# Tuning a helical minibinder against an Acinetobacter repeat protein

A tryptophan on one of the target's helices is the landmark of this site, with leucines nearby and an arginine one turn away. The target is a tetratricopeptide repeat protein from Acinetobacter, possibly just one domain of it, and the binder has 94 residues and four helices. Every structure and outcome here is a computer prediction, with no experimental check.

Target sequence: MFKIHNLFDKFHLLVSDDQLPIQSTEAMDEFLEAQHYQDLLQQHPEQTLEYNYQRNALWNYLSAASRGYPEAQYQLALCYLHGQLGLKQDITQAKKWLELAASHGHLSAQQVLDHQFQQSYFS

Starting binder: SFSEYLKEAEKQIKKMPNKEVRKGILEYASQLEELAKELLKENPDDPLLEVALEQVQNVIKMVKTKPKMTNSELFELFKRALLVMMALKKLRRN

The predicted pose of the binder on its target:
């Protein structure tokens, strides 16, 4: 029996293990859209557009990263690591997203973990 | 897989009464809005939590203000709500 509440229940079972590997056009399209808004920030630094471009870039990165897209997880990690797109620097969140990206095979994320997090640091 | 889930969900939603689809999306999105607001209490001014909250608020607004949406259009809102839940789960710090 398939009713709307069963669809949501089934969805919650799917996301319970945080292991949704996404090779989807939606995730790739969202990543490219985030990159596009980030490029617009560099080319058109008007203050009234800056907020809009930042929020659209953030939502598209978050959407792709939430689907498990490794490049988006890596970019969110960099945003936290360097305080980009209006995020405050947050090393703990940066490490979390780097670990997710690396677990999906992202080589640059693994390199950052190896080089930036080799030293003991309090978390 | 998530792709297979979405294809089946689309088929089921297209066969359901419009009212039931609207009610279910609204109820779920309202729960997500509450969750996002709770997370923002713990991390005020977090731009990622703010964009996730804005997305679910837009879903709620569209369901409430656009009474003529087809089940196909409601399926697109269903997908947005699922995406917000995935995002909030990732943004939860516990």
């Amino acid at each position: 029996m398939f009713k709307i509440h069963n669809l949501f229940d089934k969805f919650h079972l799917l996301v319970s293990d945080d292991q949704l590997p996404i090779q989807s056009t939606e995730a790739m399209d969202e990543f490219l859209e985030a990159q596009h808004y980030q490029d617009l920030l560099q080319q058109h630094p008007e203050q009234t557009l800056e907020y809009n471009y930042q929020r659209n870039a953030l939502w598209n990165y978050l959407s792709a990263a939430s689907r498990g897209y490794p490049e988006a997880q890596y970019q969110l990690a960099l945003c936290y690591l360097h305080g980009q797109l209006g995020l405050k620097q947050d090393i703990t969140q940066a490490k979390k997203w780097l670990e997710l990206a690396a677990s999906h095979g992202h080589l640059s994320a693994q390199q950052v973990l190896d080089h930036q997090f080799q030293q003991s640091y309090f978390s | 897989s998530f792709s297979e889930y979405l294809k089946e969900a689309e088929k089921q939603i297209k066969k359901m009464p419009n009212k039931e689809v609207r009610k279910g999306i609204l109820e779920y999105a309202s729960q997500l809005e509450e969750l996002a607001k709770e997370l923002l209490k713990e991390n005020p001014d977090d731009p990622l939590l703010e964009v996730a909250l804005e997305q679910v608020q837009n879903v709620i607004k569209m369901v409430k203000t656009k009474p003529k949406m087809t089940n196909s259009e409601l399926f697109e809102l269903f997908k947005r709500a699922l995406l917000v839940m995935m995002a909030l789960k990732k943004l939860r710090r516990n």

The tryptophan is target W59, which faces binder helices 3 and 4. Binder helices 1 and 2 meet the target's N-terminal segment, around L7, F8 and F11. Each variant makes one change to the working design, meaning the best binder so far, and is compared with it.

## The surface around target W59

With A52L applied to binder helix 3, predicted binding to the target is greatly reduced. The alanine only grazes target W59 and L62, whereas leucine presses against both. Extra hydrophobic contact sounds attractive, but the likely reading is that the helix already sits too close to accommodate a larger side chain. A52 stays.

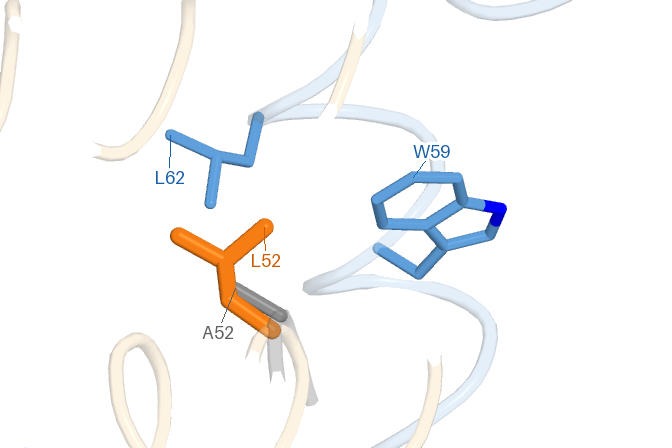
A52L beside target W59 and L62, with the old side chain gray, the new one orange and target residues blue. Throughout, dashed lines are the polar contacts of just the one model drawn; the text counts only contacts that most of the models share.

It would seem that E54D, also in helix 3, leaves predicted affinity about where it was. Both acids form a salt bridge with target R55, and binder E50 adds a backbone hydrogen bond to that arginine. The charge apparently reaches its partner even with one methylene fewer. With no clear gain, the working design keeps E54.

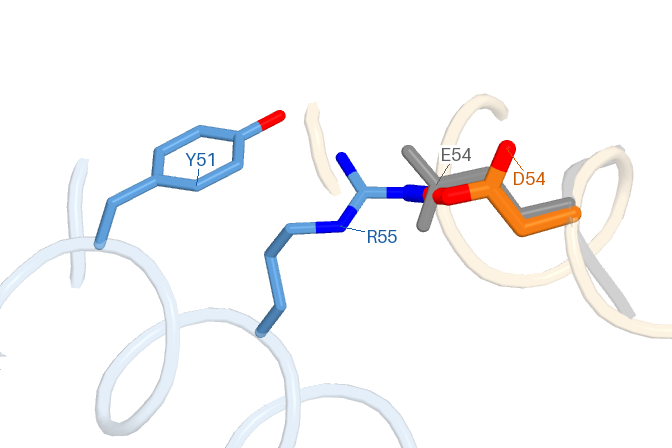
E54D with target Y51 and R55.

If helix 4 is edited by L83E, the binder is expected to bind far less strongly. The leucine lies against target W59, S63 and R67. The variant cannot be placed reliably on the target, so its contacts are unknown. An arginine neighbor might seem to invite an acid, but losing a hydrophobic partner for W59 while burying a charge probably costs much more. L83 stays.

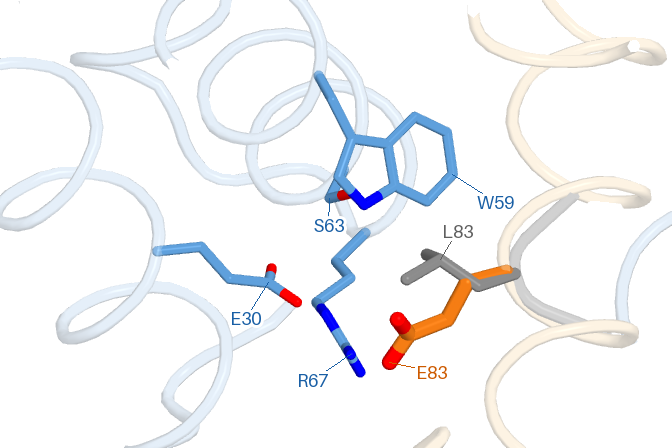
L83E, overlaid on the earlier design's pose, with target E30, W59, S63 and R67.

## The target's N-terminal segment and the length of helix 4

The F78V variant's affinity is predicted to be close to that of the working design. In helix 4, the phenylalanine reaches target I4, L7 and F8, while valine touches only F8. Binder M16 also loses target K3. The ring looks dispensable, perhaps because other binder residues cover this patch, but the change earns no place in the design.

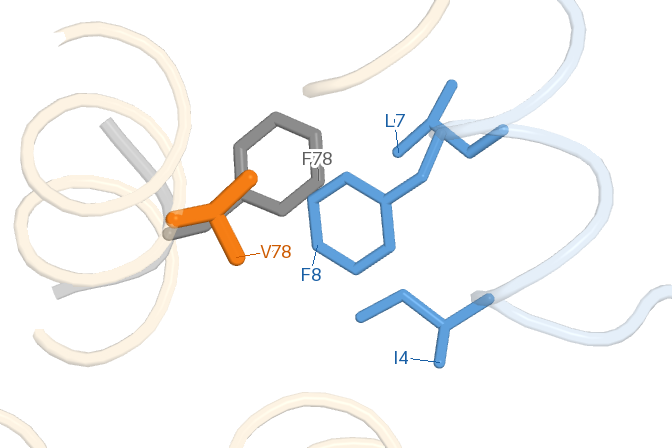
F78V with target I4, L7 and F8.

Taken alone, Q12I in helix 1 is expected to bind about as tightly as the working design. Glutamine rests against target F2, and isoleucine keeps that contact and adds target L7. Binder Y5, A9 and I13 already surround L7, so another hydrophobic neighbor may have little to add. Q12 is kept.

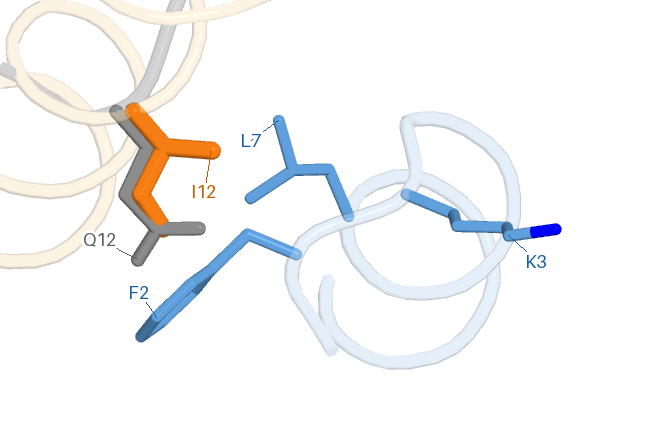
Q12I with target F2, K3 and L7.

K89M, toward the end of helix 4, leaves the binder equally good by prediction. Lysine and methionine both lean on target V15. Lysine has a sizeable hydrocarbon stem beneath its charge, and methionine plausibly offers much the same surface. The working design retains K89.

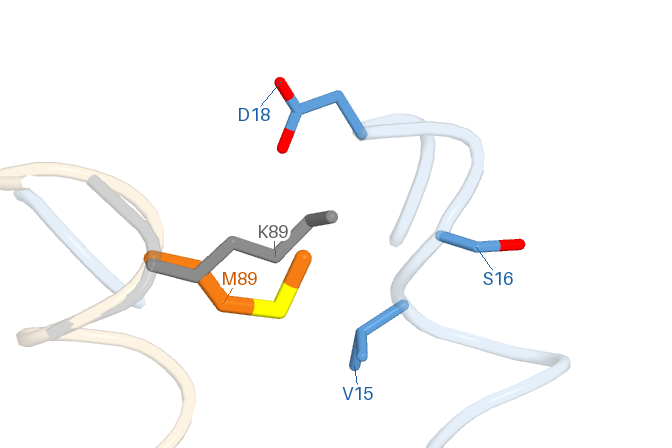
K89M with target V15, S16 and D18.

With A87I applied to the same helix, modelled binding falls sharply. Alanine sits against target L62, and isoleucine extends to target W59 and S66 as well. As at binder position 52, more contacts accompany a much poorer result. A bulky, beta-branched side chain probably keeps the helix from settling onto this surface, so A87 stays.

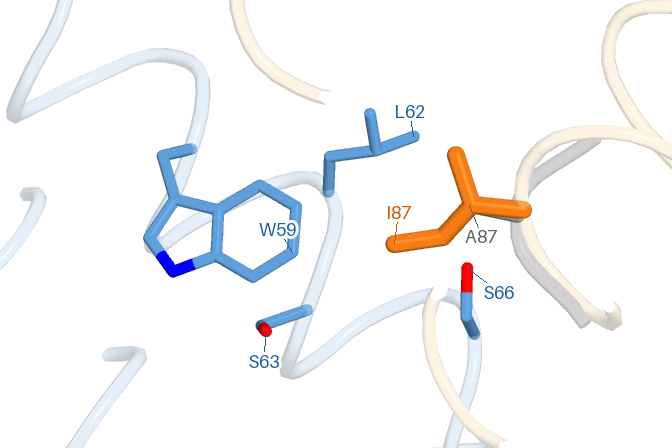
A87I with target W59, L62, S63 and S66.

I25L in helix 2 appears to leave predicted affinity unchanged. Neither side chain makes a consistent contact with the target, although binder Y5 loses its packing against target L7 in the variant. A swap between similar hydrophobic residues outside the contact surface seems to matter little, and it is not adopted.

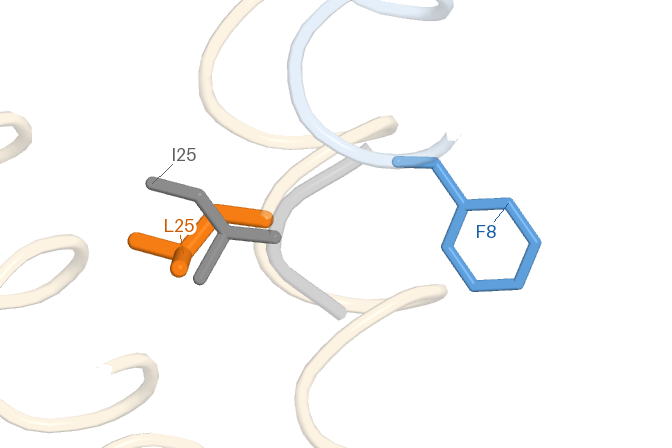
I25L with target F8.

If helix 4 carries M85L, the binder is expected to bind just as strongly. Methionine and leucine both nestle against target F11 and H12. Their similar size and nonpolar character fit the unchanged contacts, and M85 remains.

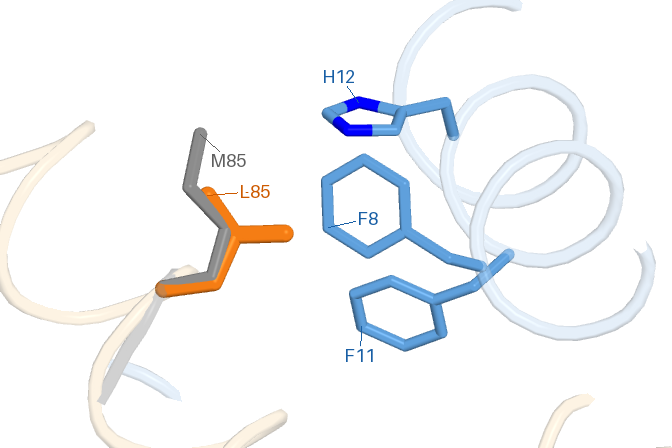
M85L with target F8, F11 and H12.

## The C-terminal end of helix 4

The K90L variant's affinity is predicted to be higher than that of the working design. The lysine forms a salt bridge with target D18, makes a backbone hydrogen bond to target K96 and lies against target W97. Leucine gives up the polar interactions, keeps W97 and reaches target A65 and L100. Nearby, binder L91 gains contact with W97, and binder N94 picks up a backbone hydrogen bond to K96.

The target's A65, W97 and L100 form a nonpolar patch that presumably suits leucine better than a charged side chain. A salt bridge near solvent can be worth fairly little, because both partners must shed water to form it. K90L joins the working design.

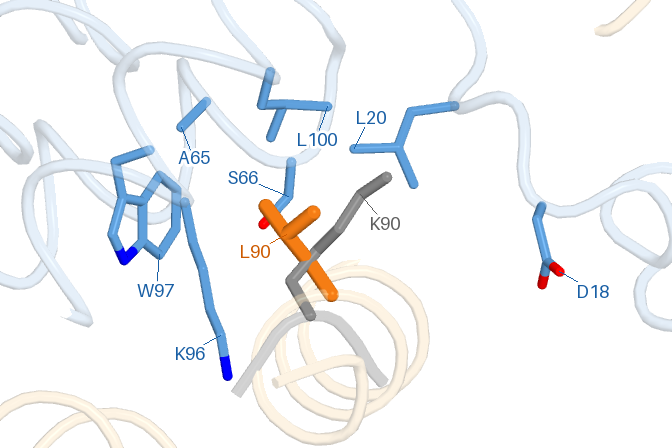
K90L with target D18, L20, A65, S66, K96, W97 and L100.

## The flanks of the interface

On its own, M16E in the loop after helix 1 is expected to bind about as tightly as the working design, which now contains L90. Methionine spans target F2, K3 and I4, while glutamate touches only F2. Binder F2 also loses target P21, and binder N94 loses its hydrogen bond to target K96. These peripheral contacts seem to contribute little, but the change brings no benefit and M16 stays.

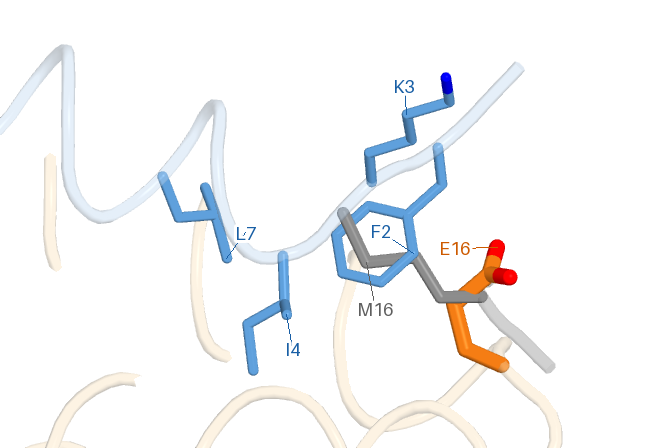
M16E with target F2, K3, I4 and L7.

G24I in helix 2 makes for an equally good binder, as computed. Glycine hardly reaches target I4 and F8, and isoleucine fills in against both. Meanwhile, binder F2 loses target L14, binder I13 loses target L7, and binder M16 loses target K3. There seems to be room for bulk here, though the gains may be offset by those losses. G24 is kept.

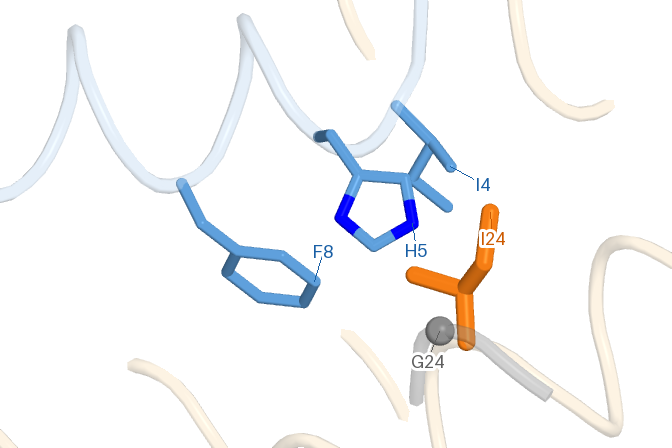
G24I with target I4, H5 and F8.

With E54D applied again, now alongside L90, predicted binding is maintained. Aspartate preserves the salt bridge to target R55, although binder E50 no longer packs against that arginine. Either acid appears to serve in both backgrounds, and E54 stays. Since both are negative, this comparison cannot tell us how much the charge itself matters.

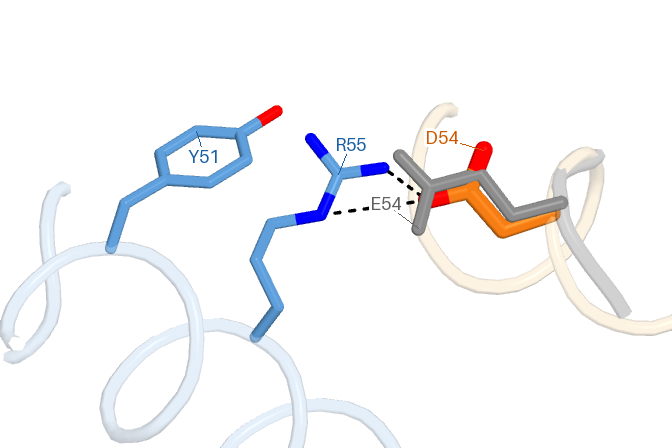
E54D in the L90 background, with target Y51 and R55.

It would seem that M86Y in helix 4 lowers predicted affinity. Methionine contacts target F11 and P21. Tyrosine keeps these, adds target V15 and S66, and hydrogen-bonds to the backbone of target Q19, while binder A81 gains target F8.

There are losses elsewhere, as binder M16 parts from target F2, binder Y28 stops packing against target H12, and binder L90 loses target A65. The rigid ring may obtain its contacts by disturbing the wider fit, although the contacts alone do not settle the cause. M86 stays.

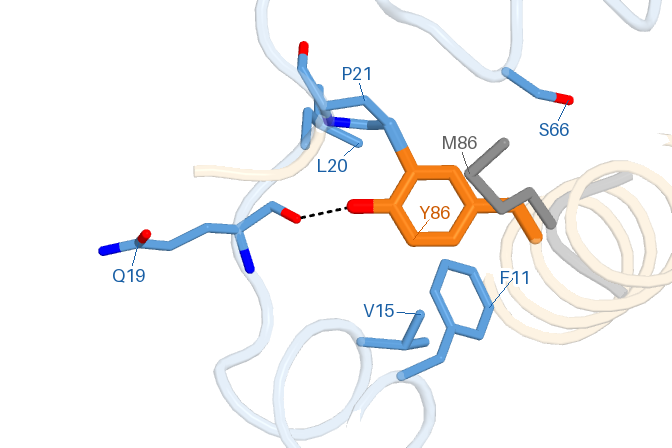
M86Y with target F11, V15, Q19, L20, P21 and S66.

## Helix 3 and its neighbors

If helix 3 is edited by L48A, the binder is expected to bind about as strongly. Leucine sits among target L58, L62, L76 and Y80, whereas alanine only brushes L58, L62, Y80 and L87. Binder L90 loses target A65 and L100, and binder E50 loses its packing against target R55. New backbone hydrogen bonds join binder L90 to target K96 and binder L91 to target Q93.

Those bonds might compensate, but the contacts do not really explain why trimming such a well-surrounded leucine costs so little. The working design keeps L48.

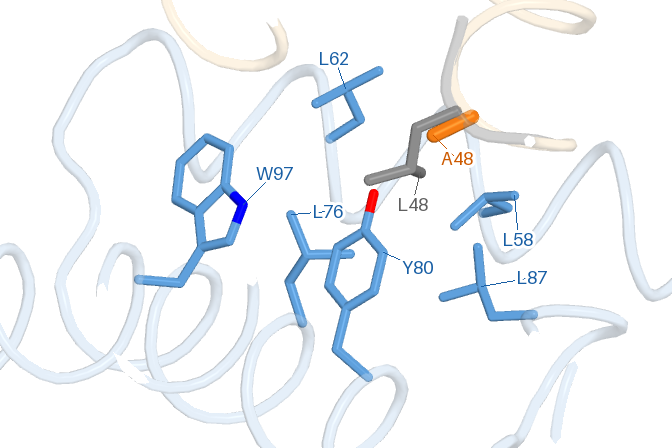
L48A with target L58, L62, L76, Y80, L87 and W97.

Across in helix 4, the M85E variant's computed affinity is close to that of the working design. Methionine's contacts with target F11 and H12 disappear, and glutamate finds no lasting partner. Helix 1 also rearranges its contacts: binder F2 trades target F11, L14 and P21 for V15, binder Y5 gains target V15, and binder I13 gains target F8. Together with M85L, this suggests a forgiving position, perhaps one where a charge can turn toward water. M85 remains.

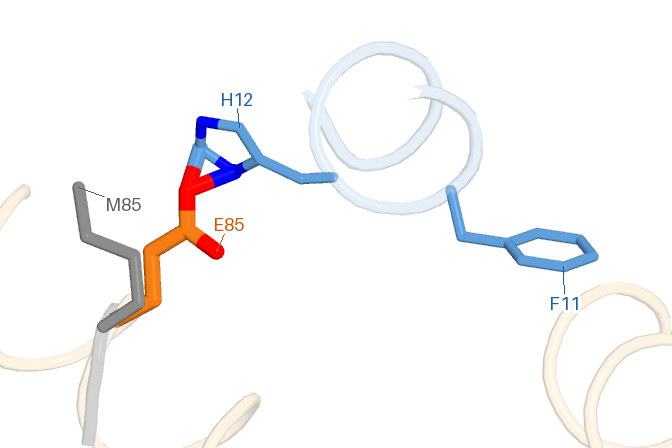
M85E with target F11 and H12.

Taken alone, D46E in the loop before helix 3 is predicted to bind more tightly than the working design. Aspartate only just reaches target Y80, while glutamate both packs against it and forms a hydrogen bond with it. The charge is the same, so the benefit most likely comes from the reach of the extra methylene. D46E is carried forward with K90L.

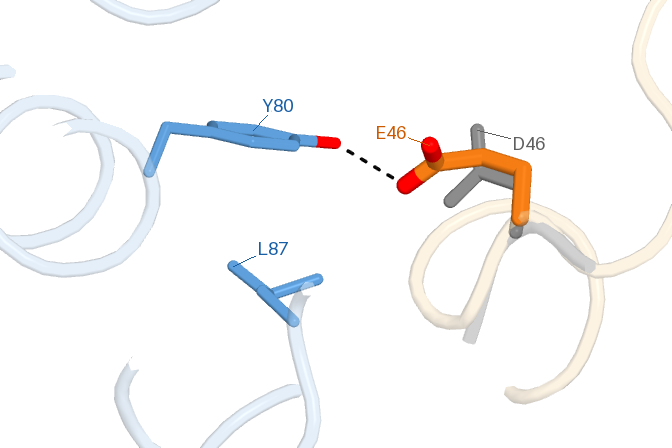
D46E with target Y80 and L87.

Q55D in helix 3 leaves a much weaker binder by prediction. Glutamine lies against target W59, whereas aspartate hydrogen-bonds to it and contacts target R55. Other contacts shift too: binder A52 and A87 gain target W59, and binder N58 gains target Y51. In exchange, binder K15, P47 and L48 lose target F2, L87 and L76, respectively.

A short, charged side chain is probably a poor substitute for neutral glutamine against the indole ring, and the new hydrogen bond does not appear to make up for it. Q55 stays.

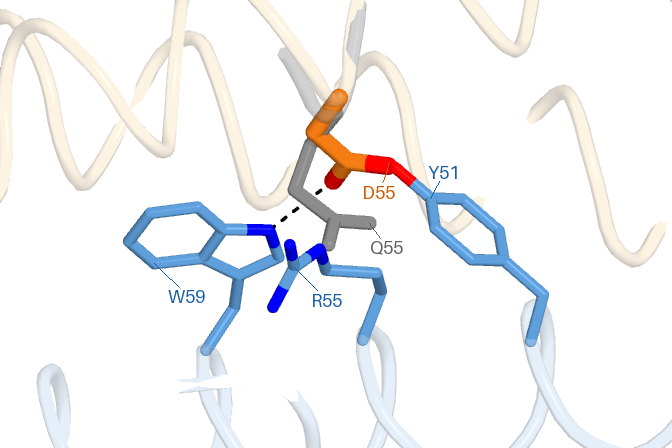
Q55D with target Y51, R55 and W59, the old binder overlaid on the new pose.

## The whole interface

The best design combines K90L and D46E. It is predicted to bind far better than the starting binder, and its interface is modelled with confidence.

Final binder: SFSEYLKEAEKQIKKMPNKEVRKGILEYASQLEELAKELLKENPDEPLLEVALEQVQNVIKMVKTKPKMTNSELFELFKRALLVMMALKLLRRN

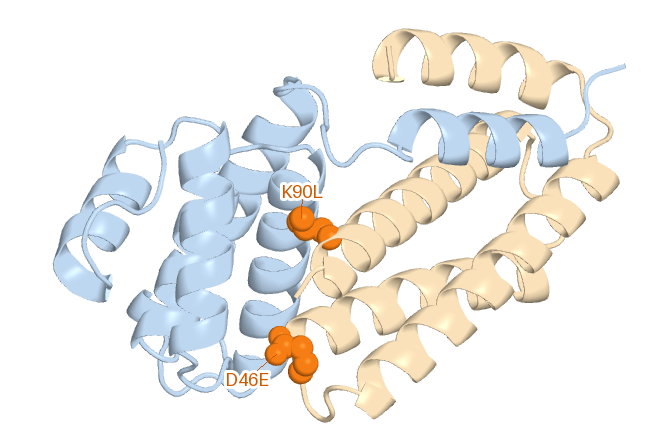
The final complex, with the target pale blue, the binder pale orange and side chains that differ from the start shown as orange spheres.

The predictions favor a close fit around target W59 and L62. On the binder, that means small alanines at 52 and 87, hydrophobic leucine at 83 and neutral glutamine at 55. They also favor leucine at binder position 90, facing target A65, W97 and L100, and glutamate at 46, long enough to reach target Y80. Flexible methionine is preferred to tyrosine at binder position 86.

Either acid at binder position 54 can pair with target R55, and positions 12, 16, 24, 25, 48, 78, 85 and 89 each tolerate the individual changes tried. Binder F2, Y5 and Y28 contact the target's N-terminal segment, and binder L82 does too, but their importance is untested.

The changes to avoid, according to these predictions, are added bulk at binder positions 52, 86 and 87 and acids at 55 and 83. Around target W59 especially, preserving the existing fit looks more valuable than adding contacts.